# Reading a minibinder campaign against the YlqD protein, one edit at a time

The surface in play is one long helical face of YlqD, a bacterial protein, together with the strand and loop that follow it. The binder is a 68-residue minibinder that lays two of its helices and one loop across that surface. All the structures here are computer predictions, and every verdict on binding was inferred from them; nobody measured anything.

Target, YlqD protein: MAEKQKKAQIILKRQVVTKAVVTPKFKEFLTYELQENIKFYQNKIAEITTQINALSPADPMVQKLLAEKKEAEQYIQAEPSQRAFIKDLDMNSEYSQGPVEGFVTVSTGDNLYEKLGGVEVLVKDGIIMKITTQQSQFDKVTQ

Starting binder: MRRDYREVARILEEFASPKIAETFVRFFREQGLSSEEAERILREVLERYGPRNPLELFRLLIRAISRR

Predicted complex (target, then binder):
């Protein structure tokens, strides 16, 4: 076995930006997520209320818990506004979702900044429609 | 004190759409915030957190307002 050369390599993280096409199904999904978030905060309010009732009114934790409860209550009270945002999203526009992390193998000889360049994924109703490589900031400014 | 929210709407229209901007303005008005307070909170949230979509922005605004 004569290997002339093995390149050293490592796996690095890079960001993958996802965007969704606004469709009726996507709006249904956002509405479902909103409903699940409302349930979560309703349960959280019940838990917080129990914790507050078990503490002395002078306990410093009570003020922190009351602030958390108020934030949760305001989120729930604002459900009609959030439903209006979903309704008012323009059909066929691109809705930017949070970034996810991807992985890339880099080896000796690779251009590091090209390999770490961002990736954008456009999704329509769960289907990847387009994958685009974004130019890194290093390559942008050194052109 | 201003209640017309023109600058707030202008900022939001660059972020999203006119319809979505109107919904945010209505929300600020319902909270009793002046146009100046709404603008300051909106600019702070946009600069500090860089939200990517209207629902994320809305959550951050609720948190900022509830901490007052």
């Amino acid at each position: 076995m004569a290997e002339k050369q093995k390149k050293a390599q490592i796996i690095l993280k890079r960001q993958v930006v996802t965007k969704a096409v606004v469709t009726p199904k996507f709006k249904e999904f956002l509405t479902y997520e909103l409903q699940e978030n409302i349930k979560f905060y309703q349960n959280k309010i019940a838990e917080i209320t129990t914790q507050i009732n078990a503490l002395s009114p002078a306990d410093p934790m009570v003020q922190k818990l009351l602030a958390e409860k108020k934030e949760a209550e305001q989120y729930i009270q604002a459900e009609p506004s959030q439903r209006a945002f979903i309704k008012d999203l323009d059909m066929n526009s691109e809705y930017s979702q949070g970034p996810v992390e991807g992985f890339v193998t880099v080896s000796t000889g690779d251009n590091l900044y090209e390999k770490l360049g961002g990736v954008e994924v456009l999704v329509k109703d769960g289907i990847i429609m387009k994958i685009t490589t974004q130019q890194s900031q290093f390559d942008k400014v050194t052109q | 004190m201003r209640r017309d929210y023109r600058e707030v709407a202008r900022i939001l229209e660059e972020f999203a759409s006119p319809k979505i901007a109107e919904t945010f303005v209505r929300f600020f008005r319902e909270q009793g915030l002046s146009s100046e307070e709404a603008e300051r909170i909106l600019r702070e949230v946009l600069e500090r957190y860089g939200p990517r979509n209207p629902l994320e922005l809305f959550r951050l605004l609720i948190r900022a307002i509830s901490r007052r």

On the target, the helical part of the site runs from A67 to I86, with D88 close by and L30 contributed by another helix. It mixes greasy spots (A78, F85, I86) with polar and charged ones (K70, E71, Q74, Q82). Beyond it come L89, the strand residues Y95 and S96, and the loop residues Q97, G98 and P99.

In the starting model, the binder's helix 2 placed K19, I20, T23 and F24 around S81, F85, D88 and L89 of the target. Its helix 4 ran L55, F58, R59, I62, R63 and S66 along the target's long helix, from F85 and I86 back to E71. Between them, the binder's loop residues R52 and N53 met the target's strand and loop, where N53 hydrogen-bonded to Y95 and to the backbone of S96.

Each round below tried an edit on the current lead, which changed only when an edit was predicted to do better.

## 1. R52F

This edit swapped the arginine in the binder's loop for phenylalanine. Assuming the binder acquired R52F, its complex with the target was predicted to be less stable, so the starting design stayed the current lead. R52 had rested against S96, G98 and P99 of the target; F52 kept only P99. N53 also lost its hydrogen bond to the backbone of S96. New polar contacts appeared on helix 2, including a salt bridge from R26 to the target's D88, but they did not rescue the prediction. A likely factor is that phenylalanine has no polar end to offer this exposed strand and loop.

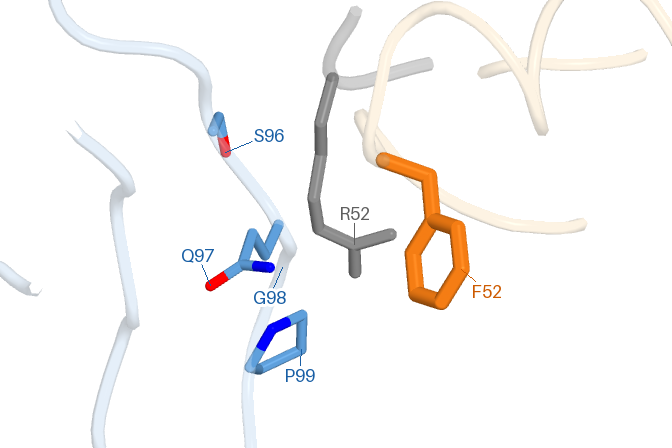
Close-up of R52F, with the old side chain in gray, the new one in orange and the target's S96, Q97, G98 and P99 in blue. Each close-up shows one of several predicted models, with close polar atoms joined by dashes; some don't hold up in repeat predictions, and the text doesn't count them.

## 2. F58M

Here a phenylalanine in the middle of the binder's helix 4 became methionine. Affinity class for F58M, as predicted: compromised. The lead did not change. F58 had touched A78, S81, Q82 and F85 on the target, while M58 reached only Q82 and F85. Elsewhere, T23 let go of S81, and R52 lost S96 and G98. F27 of the binder picked up a contact with S81, which was not enough to compensate. The simplest inference is that methionine, lacking the broad ring, covered less of the target's helix.

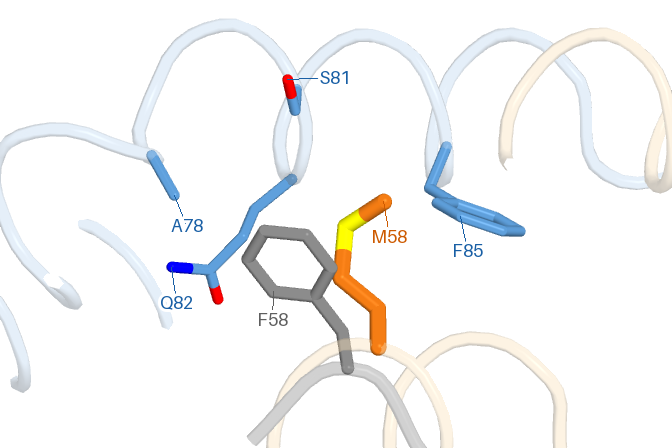
Close-up of F58M, showing the target's A78, S81, Q82 and F85.

## 3. N53S

This edit replaced the binder's loop asparagine with serine, which is also polar but smaller. In the event of N53S, predicted affinity for the target fell by a large margin, and the starting design remained in place. S53 still hydrogen-bonded to Y95 and touched Q97, but the bond to the backbone of S96 was gone. The whole pose shifted too: R52 lost S96 and G98, while P54 and L55 made new contacts with Y95. Serine's shorter side chain probably could not serve both partners as asparagine had.

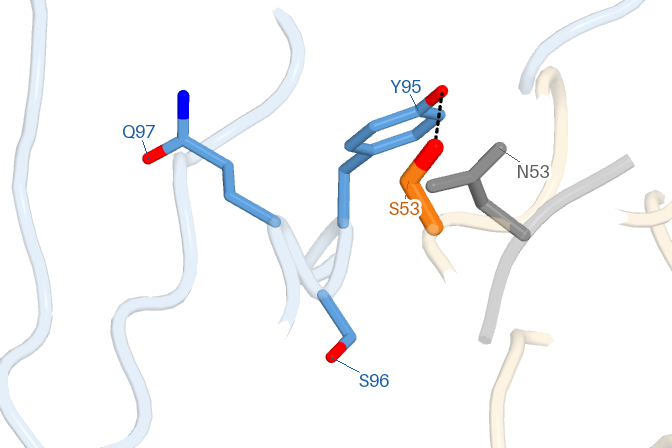
Close-up of N53S, with the target's Y95, S96 and Q97 drawn.

## 4. F27W

Position 27 sits on the binder's helix 2, and the edit traded one aromatic residue for a larger one. If F27W were made, binding to the target would probably be improved, according to the prediction. The edit was carried forward, and the current lead now had W27. F27 had made no lasting contact with the target, and W27 did little more than graze S81. Tryptophan's extra size may help it reach the edge of the site, but so light a contact does not fully account for the gain.

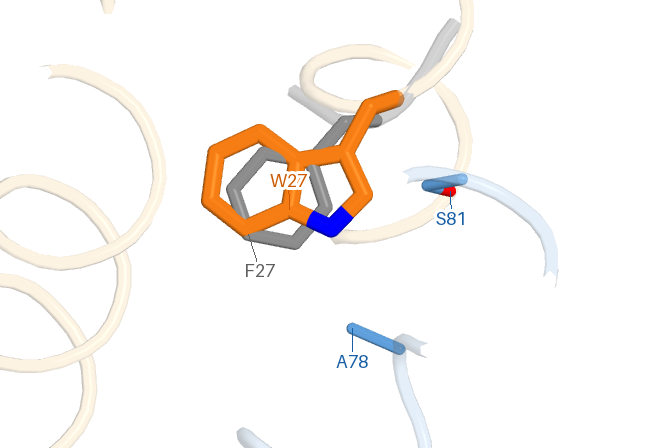
Close-up of F27W, with the target's A78 and S81 drawn.

## 5. L60F

L60 lies on the binder's helix 4, and this edit made it a bulkier, aromatic phenylalanine. Against the current lead, L60F was predicted to leave a much poorer binder, and it was dropped. Neither L60 nor F60 had a steady contact with the target, so the interface offers no explanation. One possibility is that the larger ring disturbed the binder's own packing, though the contacts cannot confirm it.

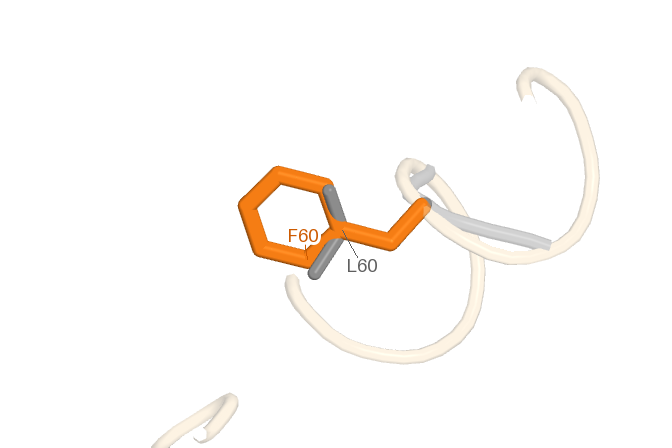
Close-up of L60F, where no target residue is close enough to be drawn.

## 6. F58M

The edit from round 2 came back, this time on a lead carrying W27 instead of F27. Swapping in F58M was now predicted to leave a stronger binder of the target, so the current lead became F27W/F58M. M58 again gave up S81, but this time it kept A78 along with Q82 and F85. Further along helix 4, I62 gained a contact with the target's E71. The same edit had been predicted to hurt beside F27, so its value seems to depend on its surroundings. A slimmer methionine may simply fit better alongside the larger tryptophan.

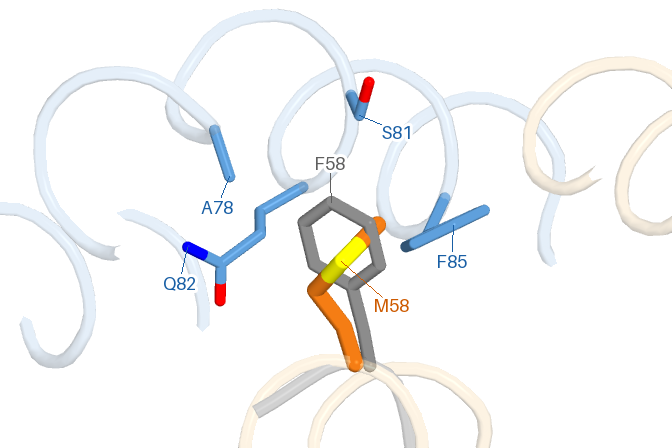
Close-up of F58M on the W27 background, showing the target's A78, S81, Q82 and F85.

## 7. N53I

Back in the binder's loop, this edit put a greasy, branched isoleucine where asparagine had been. Assuming the binder acquired N53I, the complex was predicted to be far less stable, and the lead was unchanged. N53 had hydrogen-bonded to Y95 and to the backbone of S96. I53 merely touched S96 and Q97, with neither hydrogen bond left. R52 also lost S96, and M58 lost A78. The likely reason is plain: an isoleucine side chain cannot hydrogen-bond.

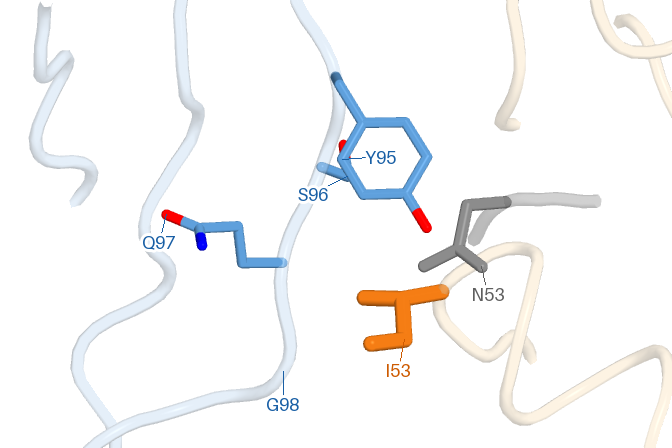
Close-up of N53I, with the target's Y95, S96, Q97 and G98 drawn.

## 8. F24M

F24 sits on the binder's helix 2, in contact with the target's F85, and the edit replaced its ring with methionine's flexible chain. Affinity class for F24M, as predicted: badly compromised. The current lead stood. M24 still touched F85, so the contact survived in name, and the only other loss was M58's hold on A78. Losing an aromatic partner for F85 is a reasonable suspect, but the contacts alone do not explain so large a drop.

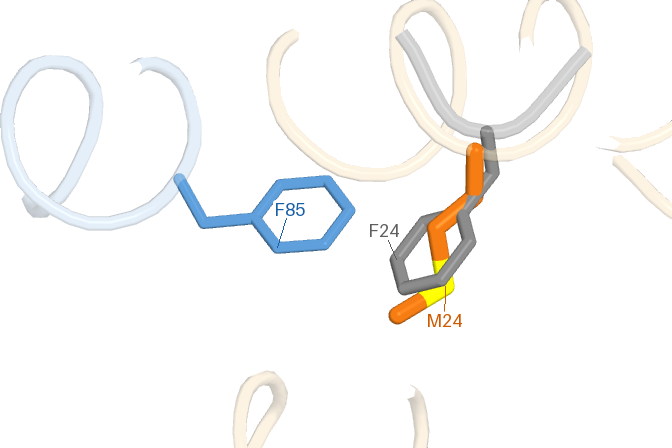
Close-up of F24M, with the target's F85 drawn.

## 9. R52K

This edit exchanged the binder's loop arginine for lysine, keeping the positive charge. In the event of R52K, predicted affinity for the target stayed about where it was, so the lead was kept without the edit. In the current lead, R52 touched S96 and P99; K52 held on to S96 and let P99 go. Retaining a long, charged side chain probably made this an easy exchange.

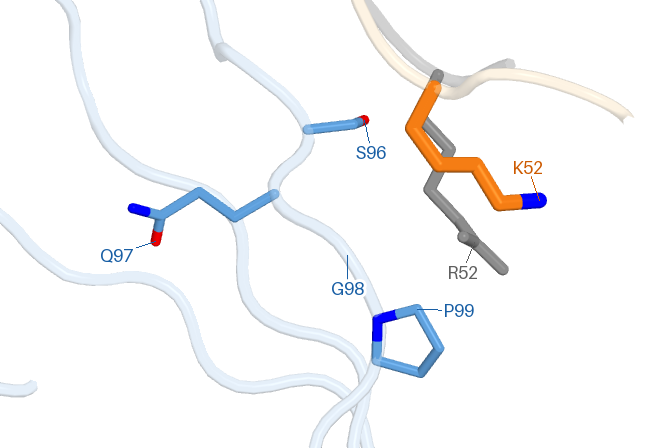
Close-up of R52K, showing the target's S96, Q97, G98 and P99.

## 10. F24Q

Position 24 on the binder's helix 2 was tried again, now with polar glutamine. If F24Q were made, binding to the target would probably be severely compromised, by this prediction, and the lead stayed put. F24 had rested on the target's F85. With Q24, the modelling no longer settled on a trustworthy arrangement of the two proteins, so its contacts cannot be compared. A polar side chain is a poor match for a greasy aromatic neighbor, which fits the result.

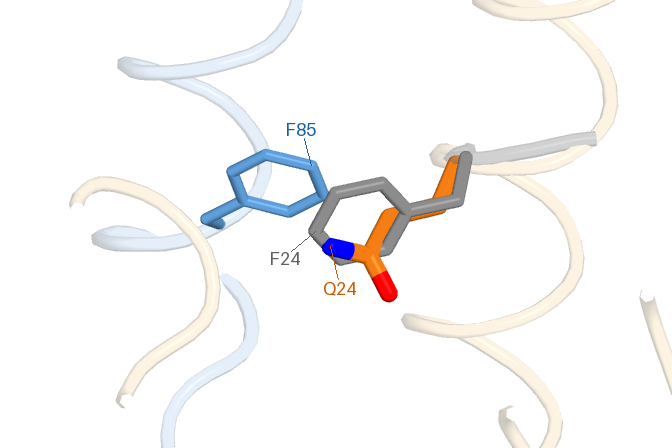
Close-up of F24Q, with the variant laid onto the earlier design's pose and the target's F85 drawn.

## 11. I20M

I20 lies about one helical turn before F24 on the binder's helix 2, and the edit made it methionine. Against the current lead, I20M was predicted to leave the binder essentially unchanged, and it was not adopted. I20 had touched F85 and D88 of the target; M20 kept both and added L89. The two side chains are both greasy and similar in bulk, which probably explains the tie.

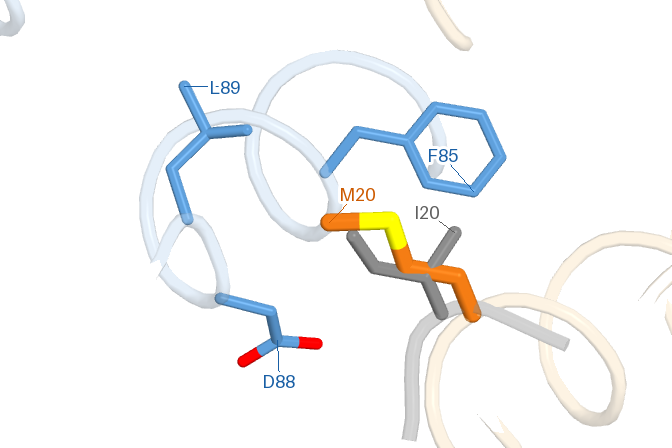
Close-up of I20M, with the target's F85, D88 and L89 drawn.

## 12. N53L

This edit gave the binder's loop position 53 another greasy side chain, leucine. Swapping in N53L was predicted to leave a much weaker binder of the target, and the lead did not move. The hydrogen bonds to Y95 and to the backbone of S96 both vanished, and L53 lay against F26 and Q97 of the target instead. The pose shifted with it: K19, I20 and T23 lost contacts on the target, while F15 and A16 of the binder moved onto the strand. Leucine, like isoleucine, has no polar group to replace what asparagine supplied.

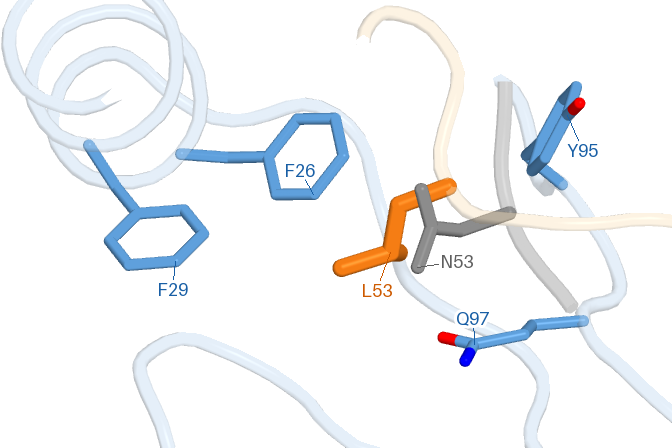
Close-up of N53L, with the old binder laid onto the new pose and the target's F26, F29, Y95 and Q97 drawn.

## 13. I62V

I62 sits toward the far end of the binder's helix 4, and valine is the same kind of side chain, slightly smaller. Assuming the binder acquired I62V, the complex was predicted to be about as stable as before, so the lead was retained. I62 had touched E71, Q74 and Y75 of the target. V62 kept Q74 and Y75 but lost E71, and S66 lost a hydrogen bond to Q74. The greasy character that remained was probably enough here.

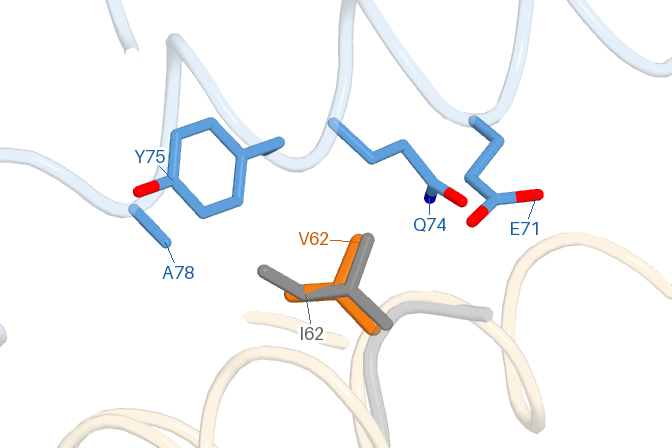
Close-up of I62V, showing the target's E71, Q74, Y75 and A78.

## 14. L55V

L55 opens the contact surface of the binder's helix 4, and this edit shortened it to valine. Affinity class for L55V, as predicted: compromised. The lead carried on unchanged. L55 had nestled among L30, Q82, F85 and I86 of the target, whereas V55 rested only on I86, with a hydrogen bond from its own backbone to Q82. N53 close by lost both of its hydrogen bonds, and new contacts from I20 and P54 did not make up for it. Valine was probably too short to cover the same greasy patch.

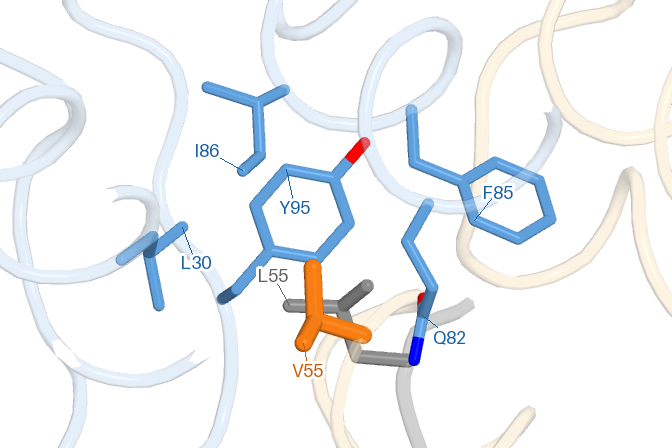
Close-up of L55V, with the target's L30, Q82, F85, I86 and Y95 drawn.

## 15. L55M

The same position on the binder then received methionine, which is longer than valine. In the event of L55M, predicted affinity would stay put, and the lead was again left alone. M55 kept Q82, F85 and I86 and traded the target's L30 for L34, while R52 lost its contact with S96. A greasy side chain with enough length seems able to do leucine's job.

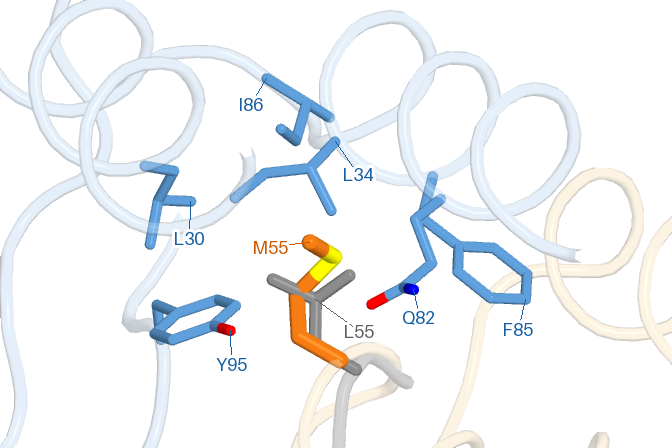
Close-up of L55M, with the target's L30, L34, Q82, F85, I86 and Y95 drawn.

## 16. W27L

This edit took the tryptophan on the binder's helix 2 and made it leucine. If W27L were made, binding to the target would probably be heavily compromised, by this prediction, and W27 stayed in the lead. W27 had only brushed A78 and S81. With L27, the model gave no dependable placement of the binder, so there are no contacts worth comparing. Losing a large aromatic ring may matter, but such light contacts do not explain a fall this steep.

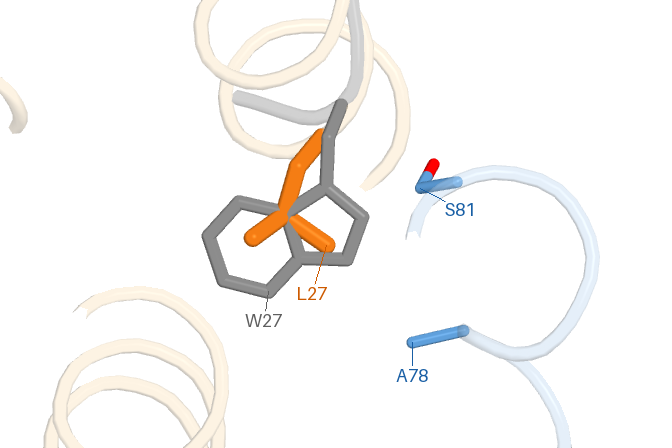
Close-up of W27L, with the variant laid onto the earlier design's pose and the target's A78 and S81 drawn.

## 17. N53S

Serine returned to the binder's loop position 53, now with W27 and M58 in place. Against the current lead, N53S was predicted to leave a far poorer binder, so asparagine stayed. S53 kept its hydrogen bond to Y95 but again lost the one to the backbone of S96. R52 also lost S96, M58 lost A78 and I62 lost E71. As in round 3, serine's shorter reach is the likeliest cause.

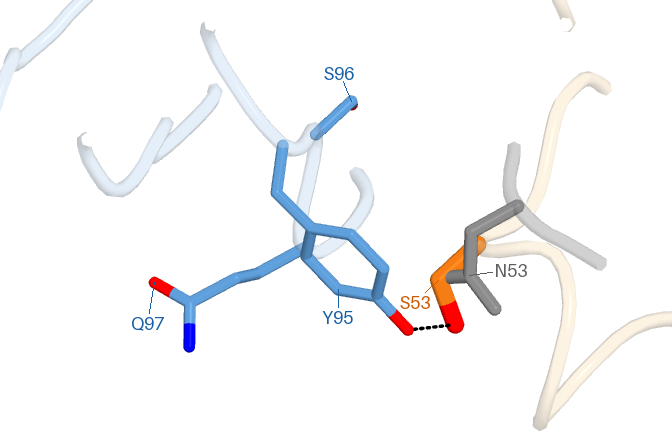
Close-up of N53S on the later lead, showing the target's Y95, S96 and Q97.

## 18. R63G

R63 lies on the binder's helix 4, beside the target's E71, and glycine removes its side chain entirely. Swapping in R63G was predicted to leave a much weaker binder of the target, and the lead held. R63 had formed a salt bridge with E71; G63 could only skim that residue. R52 also lost its contact with S96. Giving up a positive charge near a negative one is the natural explanation.

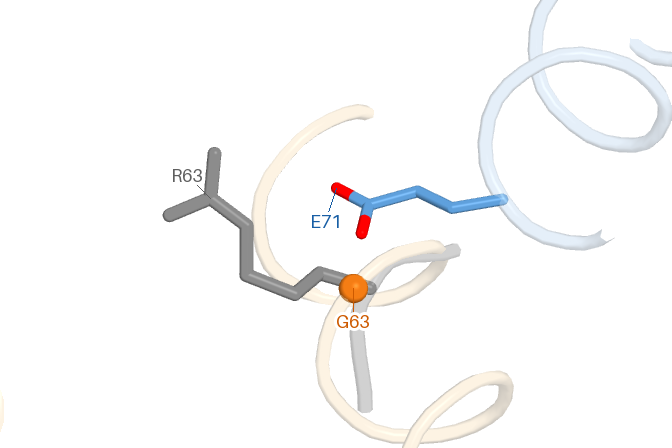
Close-up of R63G, with the target's E71 drawn.

## 19. R52Y

This edit put tyrosine at the binder's loop position 52. Assuming the binder acquired R52Y, the complex was predicted to be about as stable as before, so the lead stayed as it was. Y52 kept S96 and P99 and added V17 and G98 of the target, yet the extra contacts brought no predicted gain. Unlike the phenylalanine of round 1, tyrosine carries a polar hydroxyl, which may suit this exposed spot better.

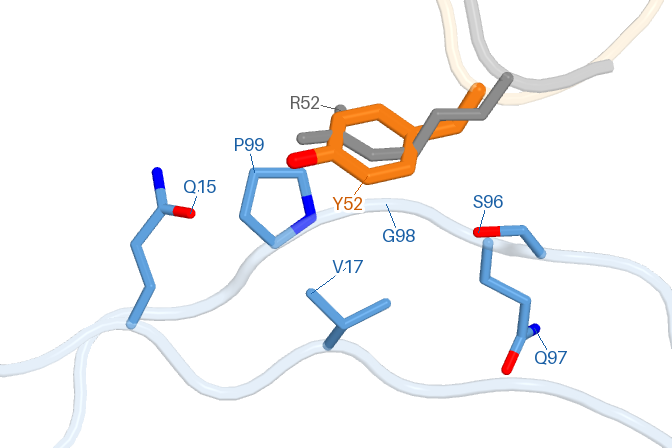
Close-up of R52Y, with the target's Q15, V17, S96, Q97, G98 and P99 drawn.

## What this target wants from a binder

The best design overall was the lead from round 6, the starting binder with F27W/F58M. It was predicted to bind far better than the start, with a confidently modelled interface.

Final binder: MRRDYREVARILEEFASPKIAETFVRWFREQGLSSEEAERILREVLERYGPRNPLELMRLLIRAISRR

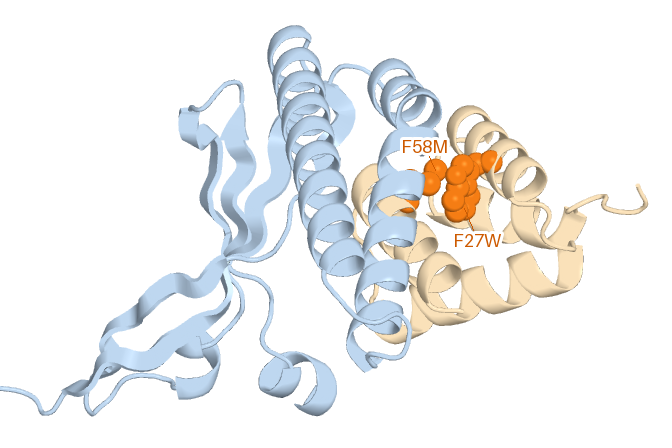
The whole final complex, with the target in pale blue, the binder in pale orange and the side chains that differ from the start as orange spheres.

The predictions favor asparagine at binder position 53 most consistently. Serine, isoleucine and leucine were all predicted to be much worse, and each lost the side chain's hydrogen bond to the backbone of S96. Next to it, position 52 looks forgiving: arginine, lysine and tyrosine came out about level. Phenylalanine did worse, though it was tried only on the starting design, so a polar end there is a cautious recommendation.

On helix 2, position 24 favors an aromatic ring against the target's F85, since both methionine and glutamine were predicted to cost a lot. Position 27 favors tryptophan over phenylalanine, and leucine is best avoided, even though the visible contacts are slight. Position 20 accepts either isoleucine or methionine, both greasy; nothing polar was tried there.

On helix 4, position 55 favors a longer greasy side chain such as leucine or methionine over valine, to rest against the target's Q82 and F85. Position 62 accepts isoleucine or valine. Position 63 favors arginine, whose charge answers E71, although glycine was the only alternative tried. Position 60 is better left as leucine than made phenylalanine, for reasons the interface does not show.

Position 58 carries the broadest lesson. Methionine was predicted to hurt beside F27 and to help beside W27, so an edit that fails on one background can deserve a second try once another position has changed.